# Minibinder design against a bacterial Ig-like domain

The target was a bacterial Ig-like domain-containing protein from Micromonosporaceae.

Target sequence: MEKGSLWSDGSIEVAGTDVSESTVTLKAEADLTALDLTIRVVMTPGLGDQGATHDVTGGAITATVERRSGALLYHFVLREGTTLPAGTYRFTARYGHDGAGRDATDDTYEAFATDADRRRPHVYGNFDVTD

Starting binder: QSPFSSEESEDFLEWMVEFAREALEDDDEDMIEYFREMAEFYEELGLKRGARFFRRERRRYRRRLRRRA

Predicted starting complex, target first:
């Protein structure tokens, strides 16, 4: 998806028989002064969090995981007072599930950002399974 | 109802609105645009209940904006 200076893509990699990783790739064409990304993984049998990771350096991202409203919610938030330089970044939710072929049809992501020109782009989408 | 239903629950949709309200500082025009975008997104996914929810929220915020003008 593309909105202003922000581009996004959602993908799923099967990491094991009962483990998957949902990744949001964000491309920022301008520096960001705020970022709040949520990956929503809808509850299915056996769903359990196995961690949140990202490739942002410098400890600039606070990642948390919450179980709410029938989903695991993975939040990735740029720390207040930090600037995220223009670039491409990946944010990953890792989760366990019962059995191969978990249905991810209802999983979504959305990100709210503020860029250096004070624009507030919002990007969103769902996930396509890779490999 | 099953907690594993693929249909969007109203509780989740209300959570999304609360989150957007915080991120957009409850700005009327930004919230109205957010509701339009999310209604279109849910329509594209075939999630008719979600699309109707966001259209309803958009109308509510548009009425709110007019009363403040």
């Amino acid at each position: 998806m593309e909105k202003g200076s922000l581009w996004s893509d959602g993908s799923i990699e099967v990491a094991g028989t009962d483990v998957s990783e949902s990744t949001v790739t964000l491309k920022a064409e301008a520096d960001l002064t705020a970022l709040d990304l949520t990956i929503r993984v809808v509850m299915t049998p056996g769903l359990g969090d196995q961690g949140a990771t990202h490739d942002v350096t410098g400890g600039a991202i606070t990642a948390t995981v919450e179980r709410r409203s029938g989903a695991l919610l993975y939040h990735f938030v740029l720390r207040e007072g930090t600037t995220l330089p223009a670039g491409t970044y990946r944010f990953t939710a890792r989760y366990g599930h019962d059995g191969a072929g978990r249905d991810a049809t209802d999983d979504t992501y959305e990100a709210f950002a503020t860029d250096a020109d004070r624009r507030r782009p919002h990007v969103y989408g769902n996930f396509d399974v890779t490999d | 109802q099953s907690p594993f239903s693929s249909e969007e629950s109203e509780d989740f949709l209300e959570w999304m609105v609360e989150f957007a309200r915080e991120a957009l500082e409850d700005d009327d025009e930004d919230m109205i645009e957010y509701f339009r975008e999310m209604a279109e997104f849910y329509e594209e996914l075939g999630l008719k209940r979600g699309a109707r929810f966001f259209r309803r929220e958009r109308r509510r915020y548009r009425r709110r904006l007019r009363r403040r003008a």

All structures and effects on binding described here were computed predictions, not measurements.

1. The first mutant carried E37A, in the binder's second helix. Glu37 had formed a salt bridge with target Lys3, hydrogen-bonded to target His122 and rested against target Tyr124. The edit was predicted to be harmless, and the starting binder remained the working design. Alanine kept only the Tyr124 contact, which suggested that the glutamate's polar bonds added little net benefit.

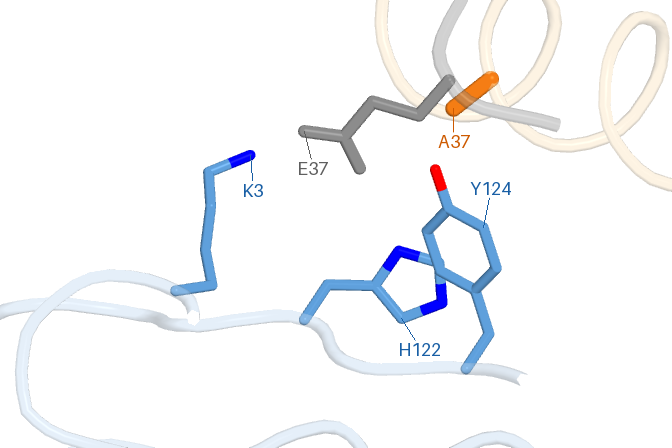
E37A with target Lys3, His122 and Tyr124, showing the old side chain in gray, the new one in orange and target residues in blue. These views use one predicted model apiece and draw its polar contacts as dashes; the discussion ignores those that don't recur across predictions.

2. M16L replaced a first-helix methionine that grazed target Glu110. Predicted binding was about the same, and the edit was not kept. Leucine sat more firmly against Glu110, and hydrogen bonds appeared from binder Asp11 to target Ser69 and from binder Tyr34 to Glu110, all without evident gain.

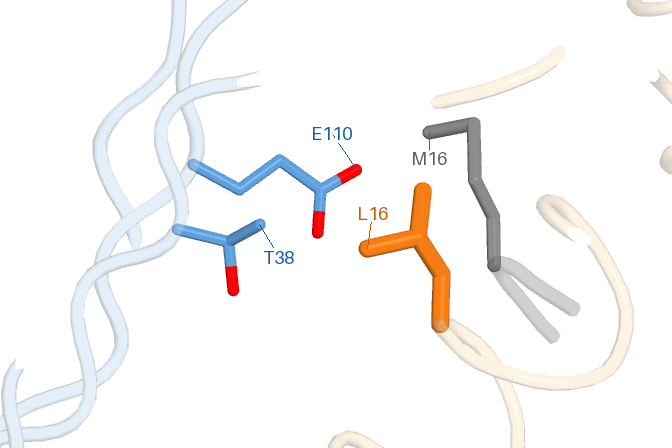
M16L with target Thr38 and Glu110.

3. E8H+L24Y changed two separate sites. Glu8, in the binder's N-terminal loop, had formed a salt bridge with target Arg40, while Leu24, in the first helix, lay against target Phe112 and bonded through its backbone to target Arg120. The pair was predicted to improve binding and became the working design. His8 packed against Arg40 and hydrogen-bonded to it and to the backbone of target Asp106. Tyr24 covered both Phe112 and Arg120, and binder Tyr34 gained a hydrogen bond to target Glu110. An aromatic ring plausibly suited the flat phenylalanine and arginine side chains, but either edit could have supplied the gain.

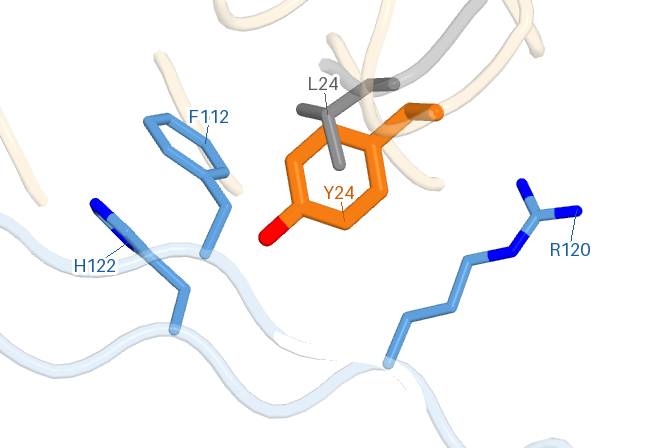
L24Y with target Phe112, Arg120 and His122.

4. In A20V+E25A, the first-helix Ala20 had touched target Phe112, and Glu25, in the following loop, had paired with target Arg120. Predicted binding was weaker, and the mutant was dropped. It could not be placed reliably on the target. Crowding by the branched valine and loss of the salt bridge were both possible causes.

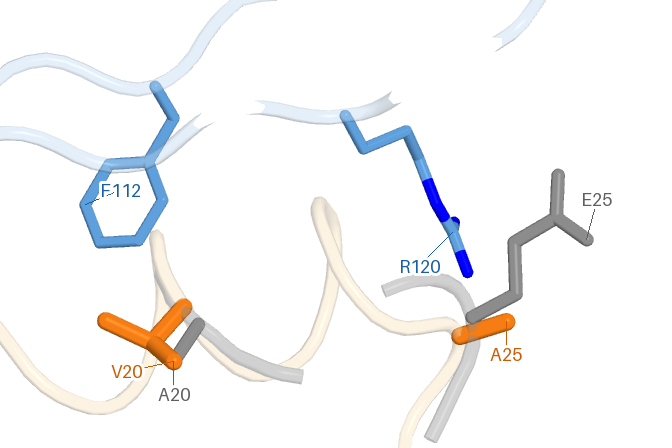
A20V+E25A with target Phe112 and Arg120.

5. S2L+F4I altered the binder's N-terminal loop, where Ser2 had no lasting target contact and Phe4 lay on target Thr44 and Pro45. The edits were predicted to be harmless but were not adopted. Neither new residue engaged the target steadily, so the phenylalanine's packing seemed dispensable.

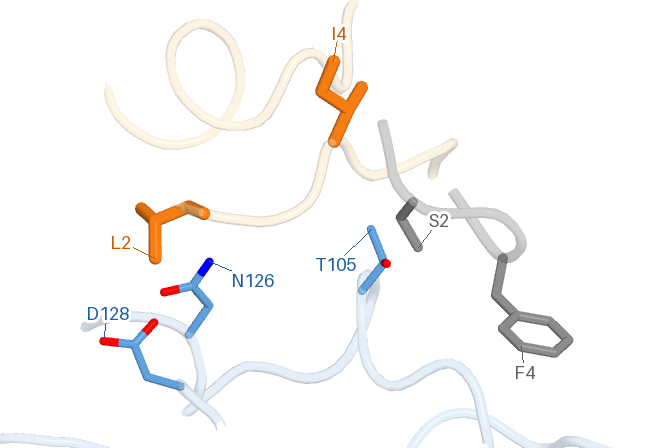
S2L+F4I, with the old binder overlaid on the new pose, and target Thr105, Asn126 and Asp128.

6. S5G+F41M replaced a loop serine that brushed target Asp106 and a second-helix phenylalanine lying across target Thr108, Tyr124 and Gly125. This combination was predicted to destabilize the complex and was discarded. Gly5 made no steady contact, and Met41 reached only Tyr124. Binder Met16 gained packing on target Arg40, but His8 lost its hydrogen bond there and Phe19 left target Asp36. Methionine probably covered this patch less well than a ring, although the glycine may also have contributed.

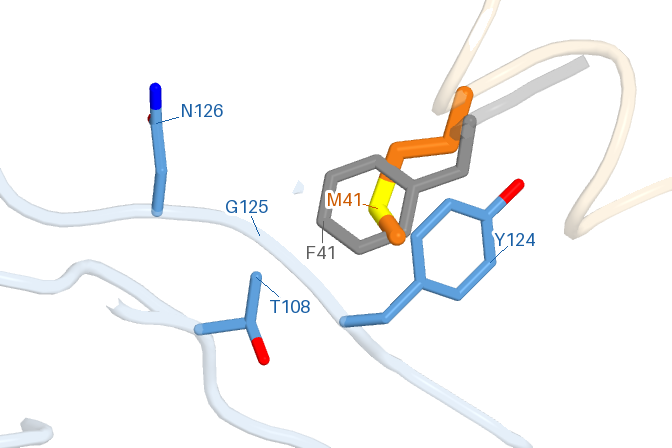
F41M with target Thr108, Tyr124, Gly125 and Asn126.

7. V17A shortened a first-helix residue that had no consistent contact with the target. Predicted binding was essentially unchanged, and the working design kept its valine. Alanine also stayed clear of the target, as expected for a position outside the interface.

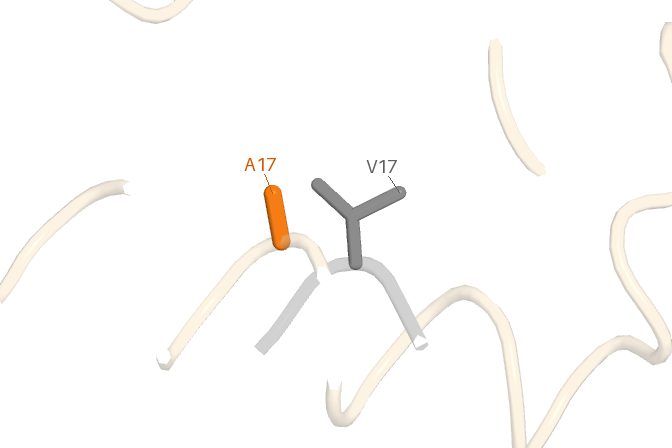
V17A, with no target residue near enough to be drawn.

8. Q1K+E37Y changed the binder's first residue, which skimmed target Asp103, and the glutamate facing target Lys3, His122 and Tyr124. The mutant was predicted to impair binding and was set aside. No dependable pose emerged. Since alanine had been tolerated at binder position 37, the tyrosine's bulk was a likelier problem than the lost charge, though an effect of Q1K could not be excluded.

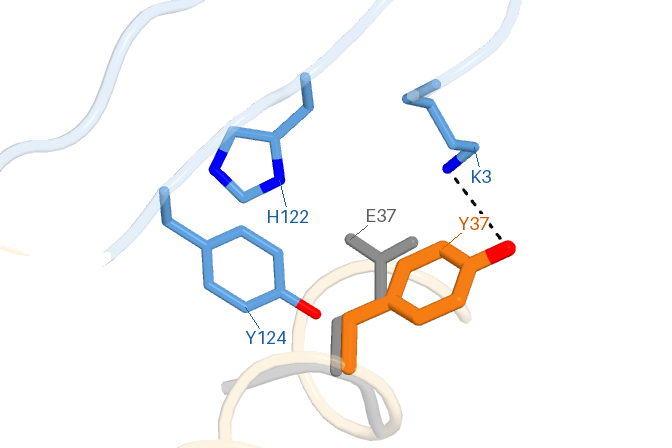
E37Y with target Lys3, His122 and Tyr124.

9. M38H+F41A replaced two second-helix residues that both lay on target Tyr124, with Phe41 also covering target Thr108 and Gly125. Predicted binding was much weaker, and neither edit was kept. The binding arrangement became uncertain. Making one side chain polar and truncating the other probably removed much of the hydrophobic cover over Tyr124.

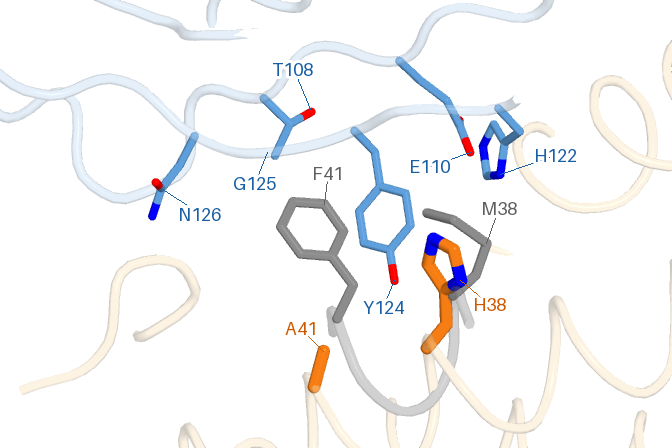
M38H+F41A with target Thr108, Glu110, His122, Tyr124, Gly125 and Asn126.

10. E37G+L45I removed the side chain facing target Lys3, His122 and Tyr124 and swapped a second-helix leucine that lightly touched target Thr105, Thr108 and Asn126. The predicted effect was neutral, leaving the working design as it was. Gly37 only grazed Tyr124, Ile45 remained marginal, and binder Phe19 lost contact with target Asp36. Again, the polar bonds of Glu37 appeared expendable.

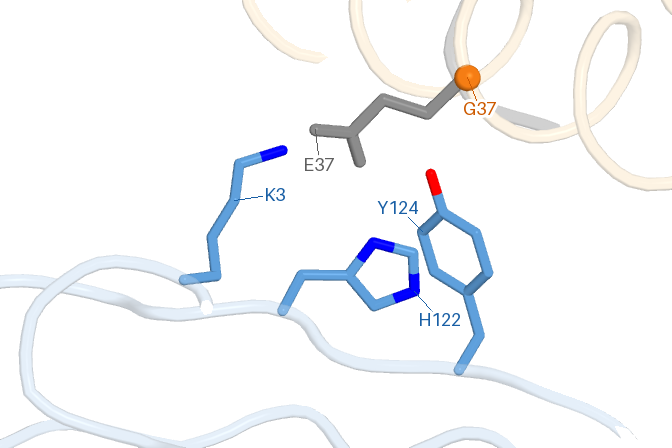
E37G with target Lys3, His122 and Tyr124.

11. E7M+E37D replaced a loop glutamate with no steady target contact and shortened the one that met target Lys3, His122 and Tyr124. Together they were predicted to be helpful, and both entered the working design. Met7 settled against target Arg40, Val42, Ala71 and Asp106. Asp37 kept Lys3 and Tyr124 but not His122. Elsewhere on the binder, Glu33 paired with Lys3, Tyr24 bonded to the backbone of target Arg120, and Met16 met Arg40, while His8 lost its hydrogen bond to that arginine. The new packing by Met7 was an attractive explanation, but neither edit was tested alone.

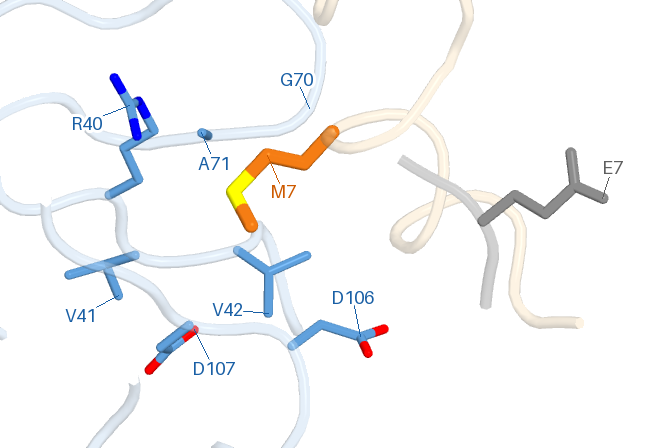
E7M, with the old binder overlaid on the new pose, and target residues including Arg40, Val42, Ala71 and Asp106.

12. F19R put a positive charge in the first helix, where Phe19 had rested on target His75. This single edit was predicted to stabilize the complex and was carried forward. Arg19 formed a salt bridge with target Asp36 and a hydrogen bond with target Thr38. Binder Trp15 gained packing on Thr38, whereas Met7 and Met16 drew away from target Arg40, and Phe4 from target Pro45. Arginine probably suited this polar stretch of strand because it offered charge and hydrogen bonds that phenylalanine could not.

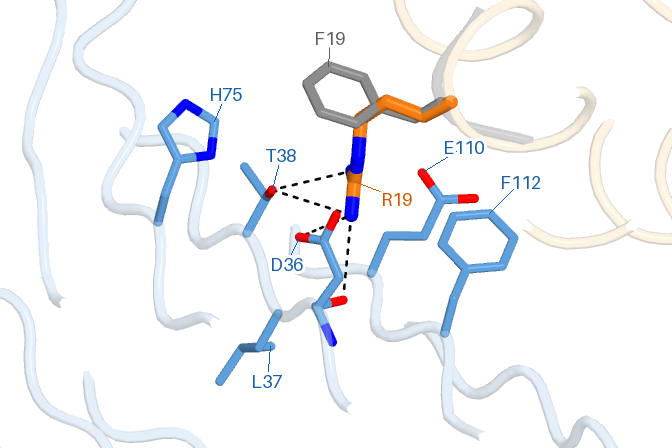
F19R with target residues including Asp36, Thr38 and His75.

13. W15D+F41Y edited both helices. Trp15 had spread over target Thr38, Arg68, Leu73 and His75, and Phe41 over target Thr108, Tyr124 and Gly125. Predicted binding was stronger, so this mutant became the working design. Asp15 traded the tryptophan's packing for a salt bridge with target Arg40. Tyr41 stayed on Tyr124 and Gly125 and hydrogen-bonded to the backbone of target Gly125 and Asn126. Binder Phe12 shifted from Leu73 to target Ala71 and Thr108. Both edits supplied plausible polar partners, and their contributions could not be separated.

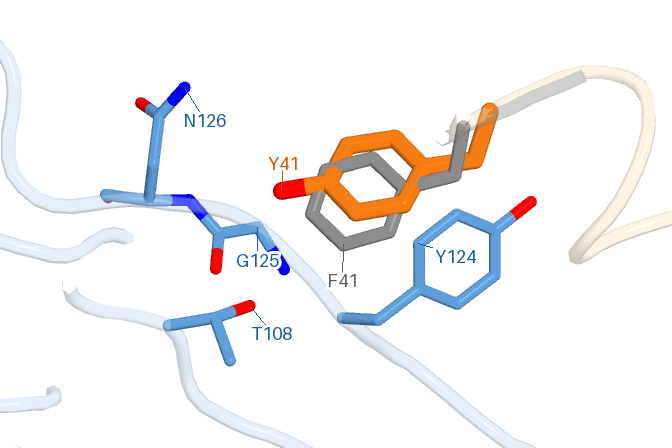
F41Y with target Thr108, Tyr124, Gly125 and Asn126.

14. D30Q+Y34Q placed glutamines in the second helix. Asp30 had made only glancing contact with target Arg120, whereas Tyr34 hydrogen-bonded to target Glu110 and lay against target Phe112 and His122. The pair was predicted to be very harmful and was rejected. The model gave no trustworthy placement of the binder. Loss of the well-connected tyrosine ring was the likelier cause, although D30Q also removed a negative charge near Arg120.

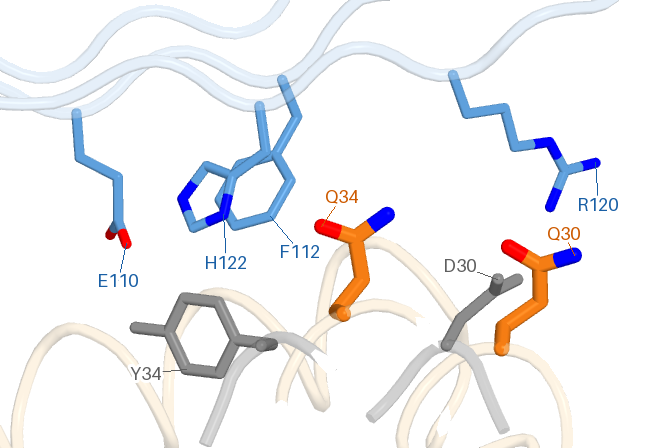
D30Q+Y34Q with target Glu110, Phe112, Arg120 and His122.

15. M16R+M38H replaced a methionine in each helix, Met16 having touched target Arg40 and Met38 target His122 and Tyr124. These edits were predicted to impair binding severely and were not retained. Arg16 nevertheless formed a salt bridge with target Glu110, and His38 hydrogen-bonded to the same glutamate while staying on Tyr124. Nearer the binder's N terminus, some contacts formed, but Met7 left target Val42, and His8 and Asp11 lost their bonds to target Asp106 and Ser69. The new polar pairs may not have repaid the cost of burying polar groups. Both mutants containing M38H fared much worse in the predictions, but each carried a second edit.

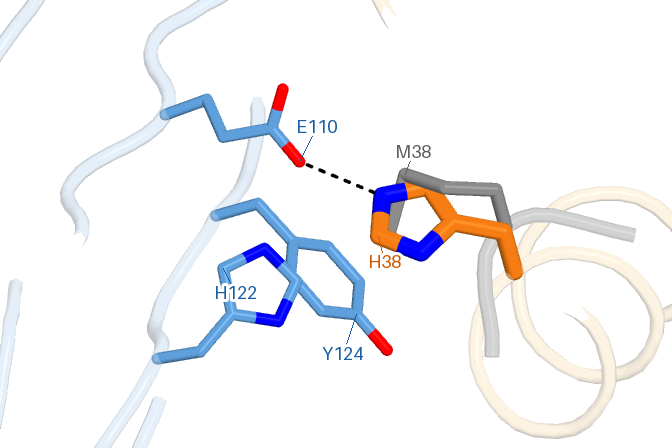
M38H with target Glu110, His122 and Tyr124.

16. D11Q+L45R changed the first-helix Asp11, which touched target Ser69 and bonded to it through the backbone, and Leu45, which brushed target Asn126. Predicted binding hardly moved, and the working design stood. Gln11 made only faint contact with Ser69, Arg45 hydrogen-bonded to the backbone of target Thr105, and binder Arg19 no longer sat close to the like charge of target Arg40. These small gains and losses may have canceled out.

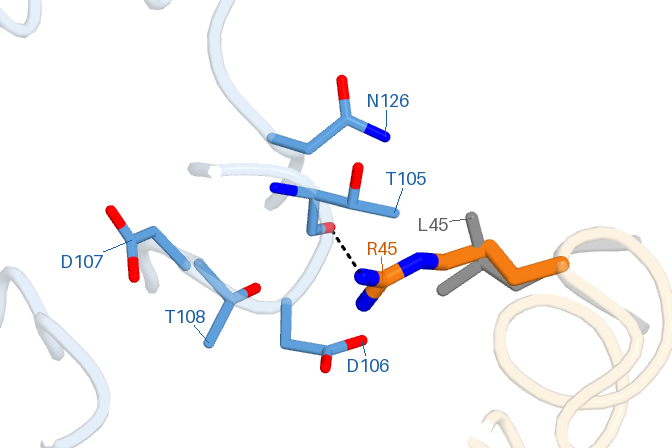
L45R with target Thr105, Asp106, Asp107, Thr108 and Asn126.

The best design was mutant 13, which had accumulated E7M+E8H+W15D+F19R+L24Y+E37D+F41Y. Its complex was modelled with confidence, and its predicted binding was much stronger than that of the starting binder.

Final binder: QSPFSSMHSEDFLEDMVERAREAYEDDDEDMIEYFRDMAEYYEELGLKRGARFFRRERRRYRRRLRRRA

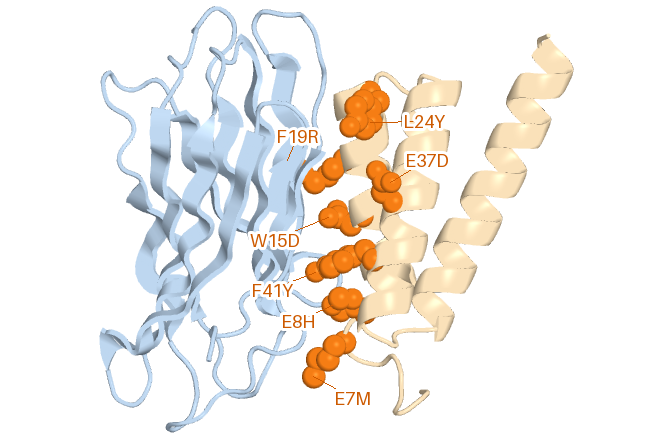
The final complex, with the target in pale blue, the binder in pale orange and side chains that differ from the start as orange spheres.

Overall, the predictions favored aromatic and hydrophobic cover for the target's exposed rings. Binder Tyr24 and Tyr34 lay on target Phe112, with Tyr34 also bonding to target Glu110, and the small Ala20 and Ala23 fitted alongside. Binder Met38 and an aromatic residue at position 41 covered target Tyr124, with Tyr41 adding bonds to the target backbone. Binder Met7 and Phe12 packed around target Val42, and His8 bonded to the backbone of target Asp106.

Around this packing, the predictions favored complementary charges: binder Arg19 for target Asp36, Asp15 for target Arg40 and Glu25 for target Arg120. Binder position 37 tolerated small or acidic side chains, and its salt bridge to target Lys3 was optional. Binder positions 2, 4, 11, 17 and 45 accepted the substitutions tried.

The predictions disfavored mutants that removed the ring at binder position 34 or 41, made 38 polar (alongside an arginine at 16 or an alanine at 41), put a bulky ring at 37, or enlarged 20 while removing the charge at 25. Among the improvements only F19R was isolated, so most of these preferences were inferences from paired edits.